# A nanobody against a RelE/ParE family toxin

The surface covered by this nanobody combines an exposed strand at the target's N-terminus, neighbouring helices bearing hydrophobic and charged side chains, and a short loop between them. The target is a type II toxin-antitoxin system RelE/ParE family toxin from a Flavobacteriales bacterium. All structures and effects on binding described here come from computation, not from experiment.

Target sequence: MLIIKPEALEEIRQAHLWYAVQQPGLGDRSREDLRACLQFVVDNPPGFAERKKPYRAALLERFPYVVWYAIEGHDVVVYRVRHEKQRPIRRFSDR

Starting nanobody: QVQLQESGGGLVQAGGSLRLSCAASGSTSSISEMGWYRQAPGKQREFVAISWLGLPLYAGSVKGRFTISRDNAKNTVYLQMNSLEPEDTAVYYCNVLTETQDYWGQGTQVTVSA

Residues are numbered sequentially along each chain, without an antibody numbering scheme. Each variant makes an edit to the nanobody and is compared with the baseline, the best design up to that point.

## 1. E33M

E33M, in CDR1, leaves predicted affinity about the same, and the baseline stands. The glutamate forms salt bridges with target R13 and R31, whereas methionine only grazes I12 and R31. The backbone of binder T98 gains a hydrogen bond to R31. A long, neutral side chain apparently can stand in for the charge.

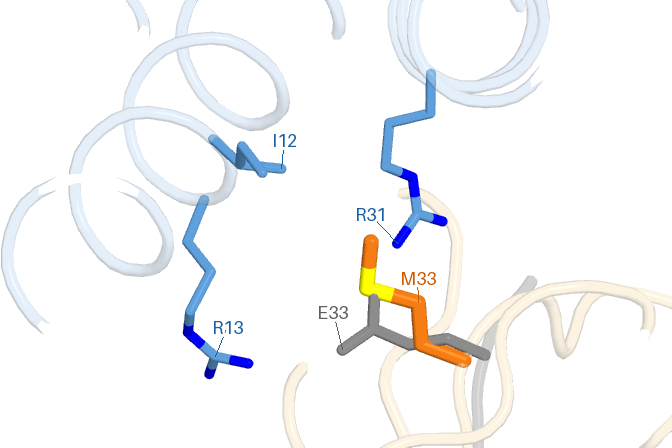
E33M near target I12, R13 and R31, with the old side chain gray, the new one orange and target residues blue. Here and below, any dashes link polar atoms that lie close in one sampled model; the description keeps to bonds found in a majority of the models.

## 2. L55Y

With L55Y in CDR2, the nanobody is predicted to bind much more weakly. Leucine nestles among target L2, R35, L38 and Q39; tyrosine merely brushes L2, Q39 and V42. Binder Y37, F47 and Y58 also lose contacts, suggesting that the ring fits poorly and shifts the interface.

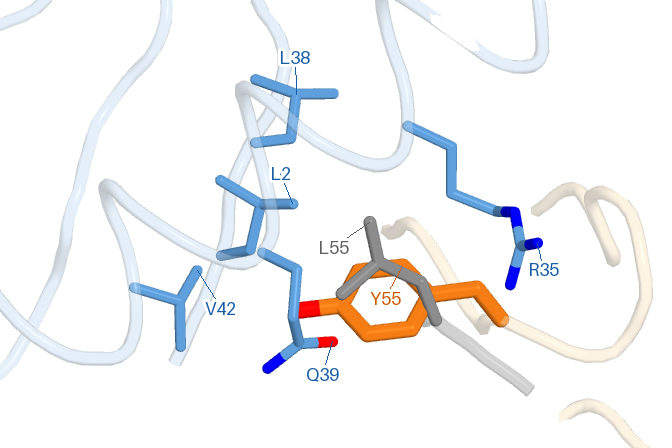
L55Y with target L2, R35, L38, Q39 and V42.

## 3. E33A

Predicted affinity falls sharply with E33A. Alanine gives up the salt bridges to target R13 and R31 and makes no lasting contact in their place. Since methionine is tolerated, the likely cause is lost reach more than lost charge alone.

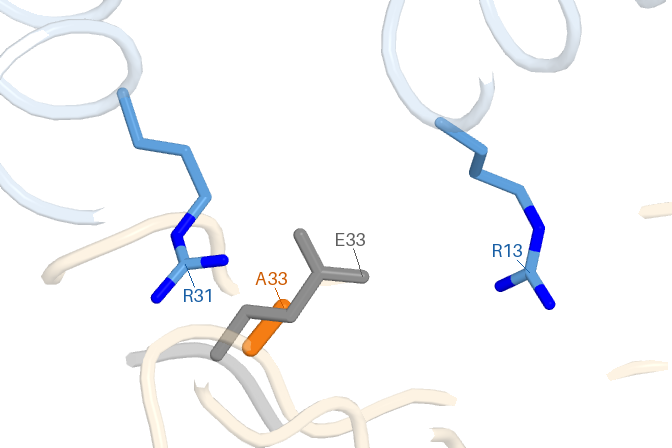
E33A beside target R13 and R31.

## 4. S32N

The CDR1 edit S32N ranks level with the baseline and is not kept. Serine hardly meets target D28, while asparagine hydrogen-bonds to it. The bond may bring little because it replaces comparable bonds to water.

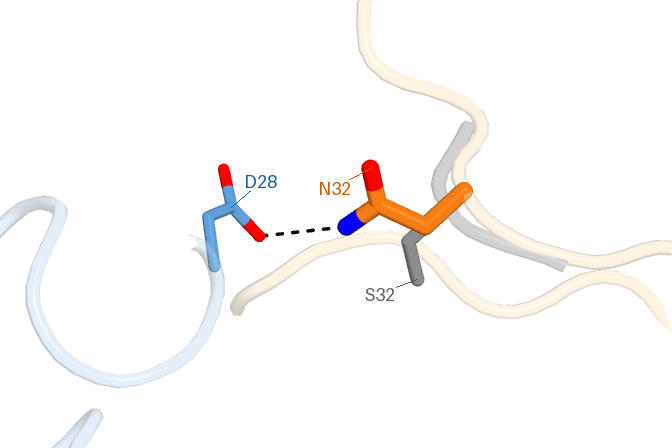
S32N beside target D28.

## 5. Y58R

Y58R, in CDR2, is expected to reduce affinity. Tyrosine rests on target M1 while its backbone pairs with L2 and I4 of the exposed strand. Arginine retains the M1 contact and the bond to I4 but loses the bond to L2, so it may support strand pairing less well.

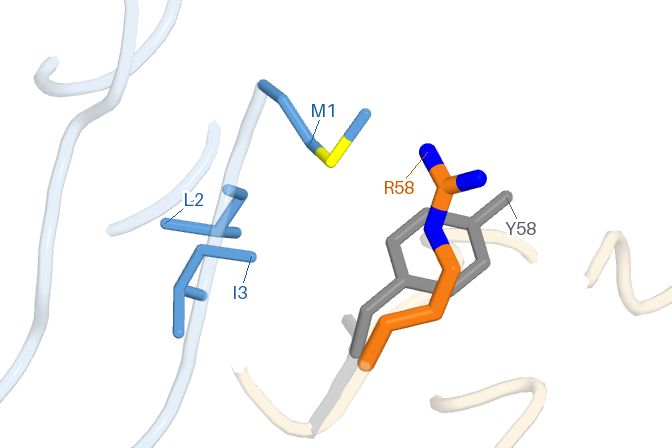
Y58R along target M1, L2 and I3.

## 6. D102W

Predicted affinity is lower for D102W in CDR3. The aspartate's salt bridge with target R13 gives way to tryptophan lying against that arginine. Aromatic rings can pair well with arginine, but here the opposite charge seems to be worth more.

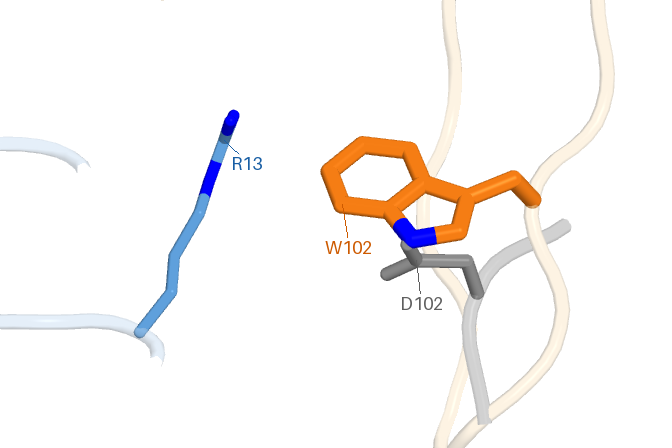
D102W beside target R13.

## 7. L57N

L57N, in CDR2, ranks far lower. Leucine lies against target L2 and I4, and with asparagine the complex cannot be placed reliably. There are thus no new contacts to interpret, although a polar amide is plausibly a poor partner for this hydrophobic patch.

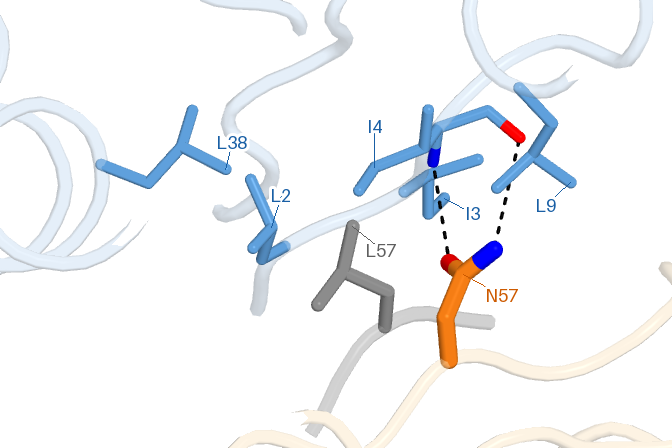
L57N with target L2, I3, I4, L9 and L38.

## 8. L57F

The L57F variant is predicted to bind far more weakly. Phenylalanine keeps leucine's contacts with target L2 and I4 and also reaches L38. These contacts do not explain the loss; crowding by the rigid ring is one possibility.

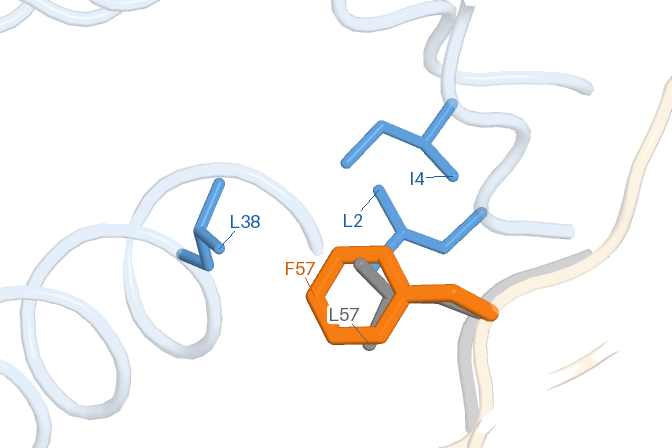
L57F against target L2, I4 and L38.

## 9. Y58S

Y58S lowers predicted affinity. Serine preserves the backbone pairing with target L2 and I4 but no longer covers M1, and binder Y37 loses its hydrogen bond to R13. Taken with the arginine result, this suggests that tyrosine is useful because it supports packing and strand pairing together.

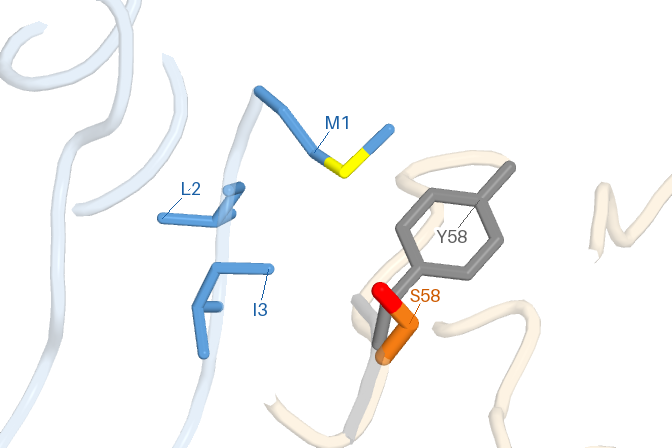
Y58S along target M1, L2 and I3.

## 10. S32A

S32A is predicted to bind more tightly and becomes the baseline. Where serine only skims target D28, alanine settles against R31. Binder W52 gains a hydrogen bond to the R31 backbone and L53 now contacts R31 and E32, although binder E33 loses its salt bridge to R13. A small nonpolar group may let the loops sit more snugly on this helix.

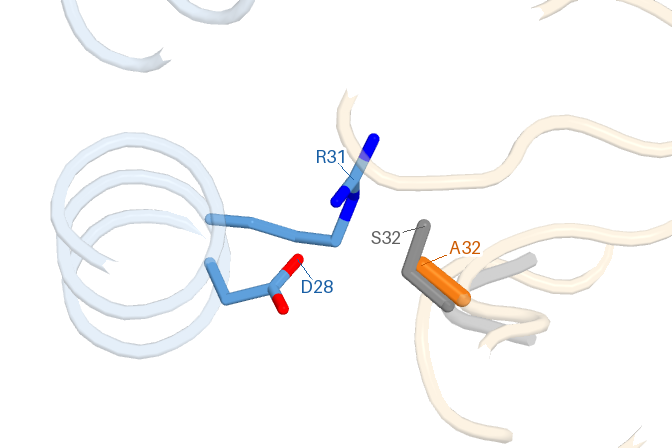
S32A near target D28 and R31.

## 11. L55N

Predicted affinity decreases steeply with L55N. The leucine fits among target L2, R35, L38 and Q39, but the asparagine variant yields no trustworthy arrangement of the complex. Asparagine is close to leucine in size, so the site probably needs hydrophobic character as well as the right shape.

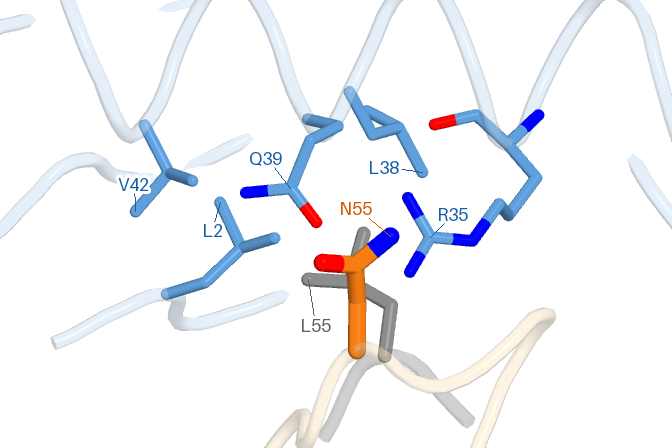
L55N, with the variant overlaid on the earlier design's pose, near target L2, R35, L38, Q39 and V42.

## 12. L57Y

L57Y ranks far below the baseline. Leucine now touches target L2, I4 and L38, while tyrosine leaves the binding geometry uncertain. As with phenylalanine, the ring may be too large for the space.

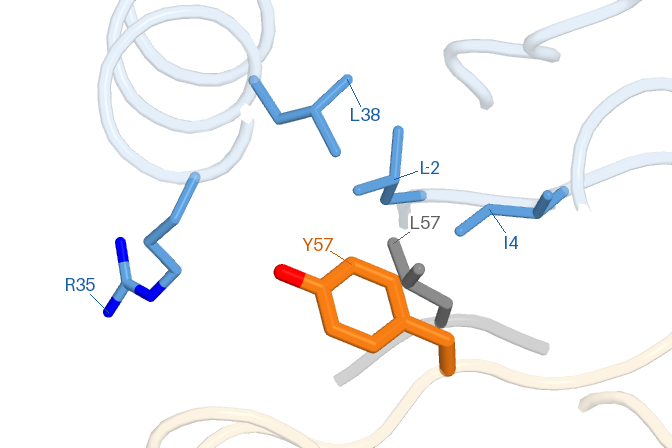
L57Y with target L2, I4, R35 and L38.

## 13. L57A

L57A is expected to enhance affinity and joins S32A in the baseline. Alanine still touches target L2 and I4 but gives up L38. Binder W52 moves its contacts from R31 to I4 and L38, and F47 loses contact with I4. The position seems to suit a small nonpolar residue, perhaps because that leaves its neighbours room to settle.

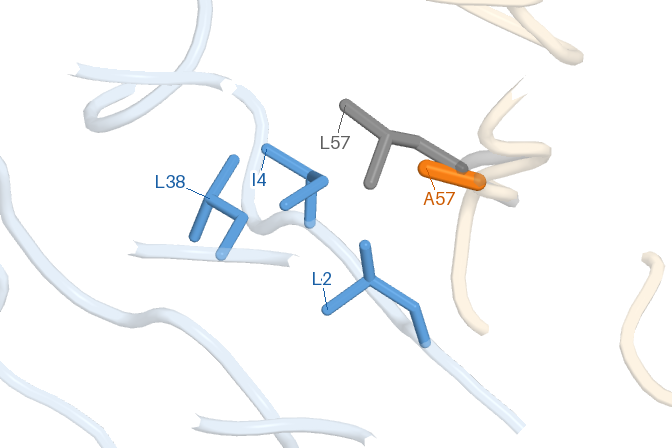
L57A against target L2, I4 and L38.

## 14. L97V

Predicted affinity is essentially unchanged by L97V in CDR3, so leucine stays. Leucine leans on target R13, whereas the shorter valine makes only glancing contact with R13 and R31. This packing appears to contribute little.

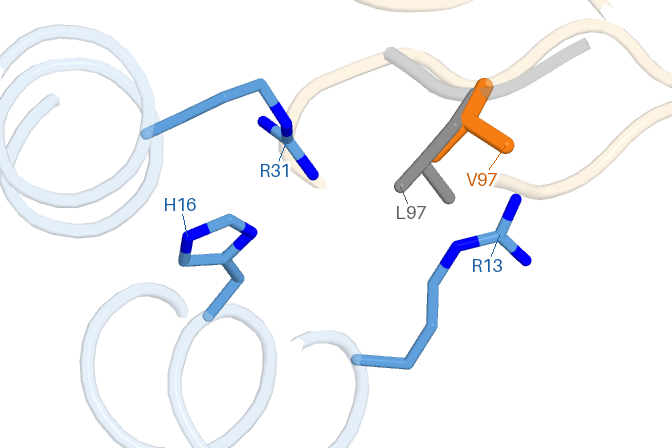
L97V near target R13, H16 and R31.

## 15. W52I

Predicted affinity increases with the CDR2 edit W52I, which is carried forward. Tryptophan contacts target I4, I12 and L38; isoleucine instead lies against R31 and R35, whose long stems offer nonpolar surface. Binder F47 regains I4, L53 contacts R31 and S30 hydrogen-bonds to D28, while A32 and E33 stop packing against R31. Removing bulk may allow a better overall fit.

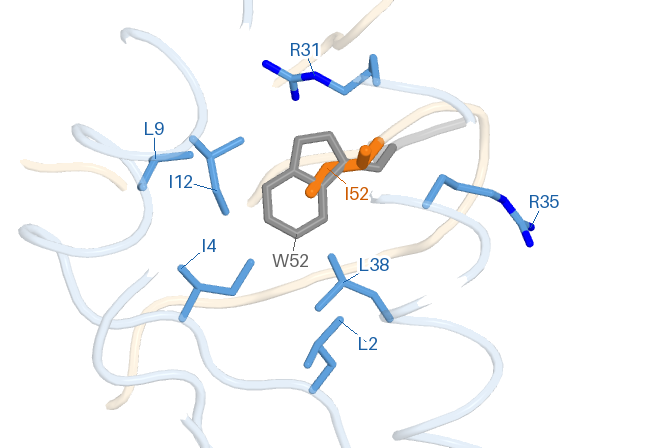
W52I among target L2, I4, L9, I12, R31, R35 and L38.

## 16. E99L

E99L, in CDR3, is expected to reduce affinity greatly. Glutamate fits against target A20, G25, G27 and D28 and hydrogen-bonds to the backbone from G25 through D28. Leucine keeps only the main-chain bond to H16. The carboxylate probably caps the start of the target helix, where backbone NH groups lack partners, and this seems to outweigh repulsion from D28.

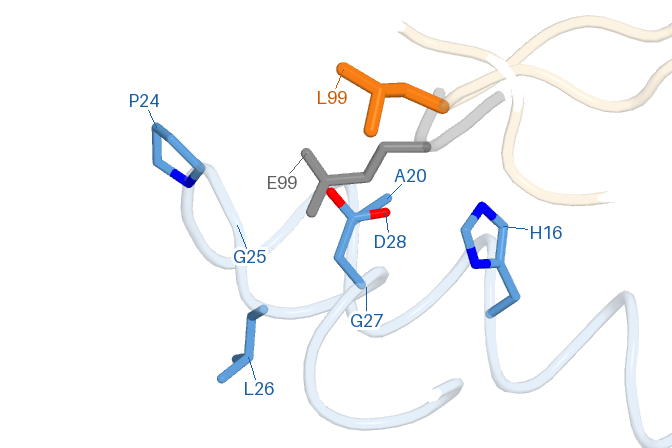
E99L with target H16, A20 and P24 through D28.

## 17. I52L

I52L ranks about equal to the baseline, which keeps isoleucine. Both side chains rest on target R31 and R35, though binder S30 loses its hydrogen bond to D28 in the variant. Medium aliphatic size appears to matter more than the branching pattern.

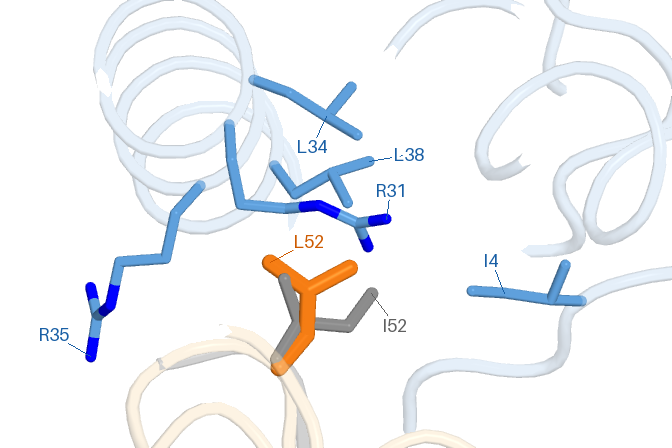
I52L near target I4, R31, L34, R35 and L38.

## 18. L55Y

On the current baseline, L55Y is again predicted to bind much more weakly. Tyrosine now contacts target L2, R35, Q39 and V42 but misses L38, which leucine reaches, and binder I52 loses contact with R35. Smaller residues at binder positions 52 and 57 apparently do not make the site suitable for a ring.

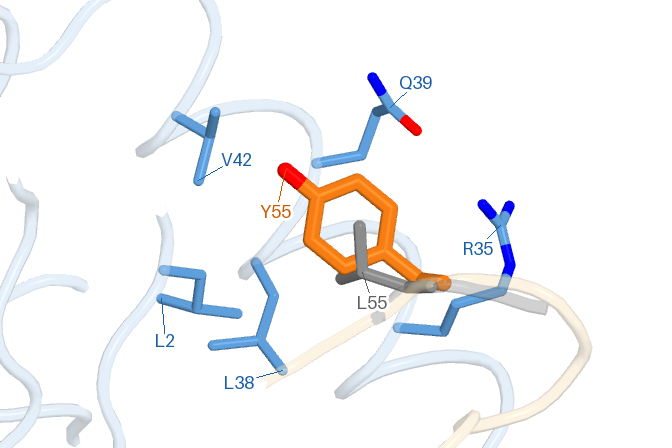
L55Y with target L2, R35, L38, Q39 and V42.

## 19. E33W

Predicted affinity is lower with E33W. Glutamate, which in this baseline again forms salt bridges with target R13 and R31, is replaced by a ring pressed against I12, R13 and R31. Binder S30 and E99 lose hydrogen bonds to D28 and L26, respectively. Since neutral methionine is tolerated on the starting design, rigid bulk is the likelier problem.

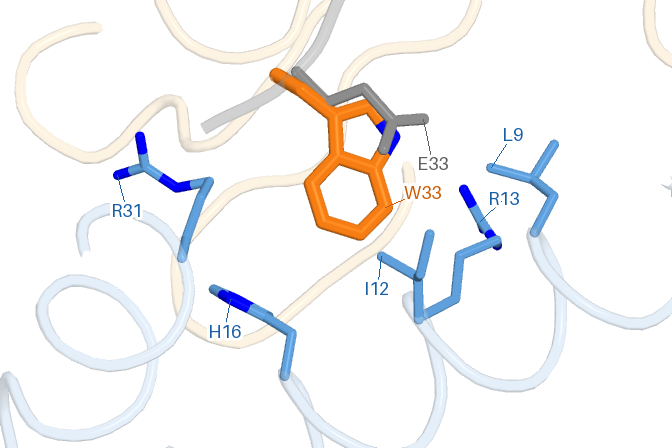
E33W near target L9, I12, R13, H16 and R31.

## The resulting design

The best design carries S32A, W52I and L57A. It ranks far higher than the starting nanobody, and its interface is predicted with confidence.

Final nanobody: QVQLQESGGGLVQAGGSLRLSCAASGSTSSIAEMGWYRQAPGKQREFVAISILGLPAYAGSVKGRFTISRDNAKNTVYLQMNSLEPEDTAVYYCNVLTETQDYWGQGTQVTVSA

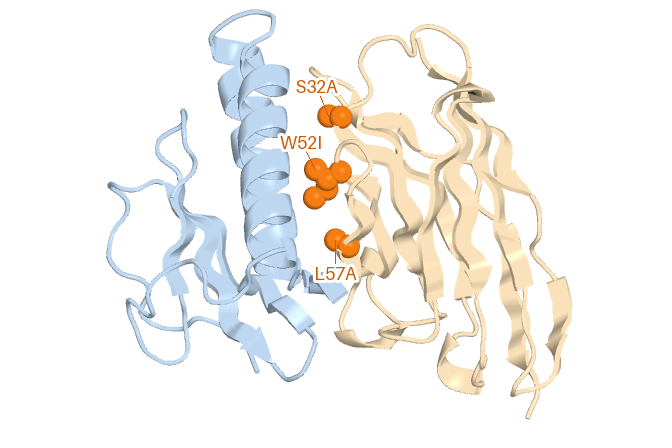
The whole final complex, with the target pale blue, the binder pale orange and the side chains that differ from the start as orange spheres.

## What the target wants from a binder

Along the target's strand and adjacent helix, the predictions favor a closely sized hydrophobic CDR2. Binder position 55 prefers leucine against target L2, R35, L38 and Q39, while position 57 prefers alanine against L2 and I4. Position 52 takes isoleucine or leucine against R31 and R35, and tyrosine at 58 covers M1 while its backbone pairs with the strand. In CDR1, alanine is favored at 32.

On the polar side, the predictions favor glutamate at binder position 99, facing the backbone of target G25 through D28, and aspartate at 102, facing R13. Position 33 calls for a long, flexible side chain near R13 and R31, either glutamate or methionine. Position 97 tolerates leucine or valine.

The changes to avoid, by these predictions, are aromatic rings or asparagine at 55 and 57, alanine or tryptophan at 33, arginine or serine at 58, and hydrophobic replacements for the acids at 99 and 102. Every favorable edit makes a side chain smaller, which suggests that this surface rewards fit more than added bulk.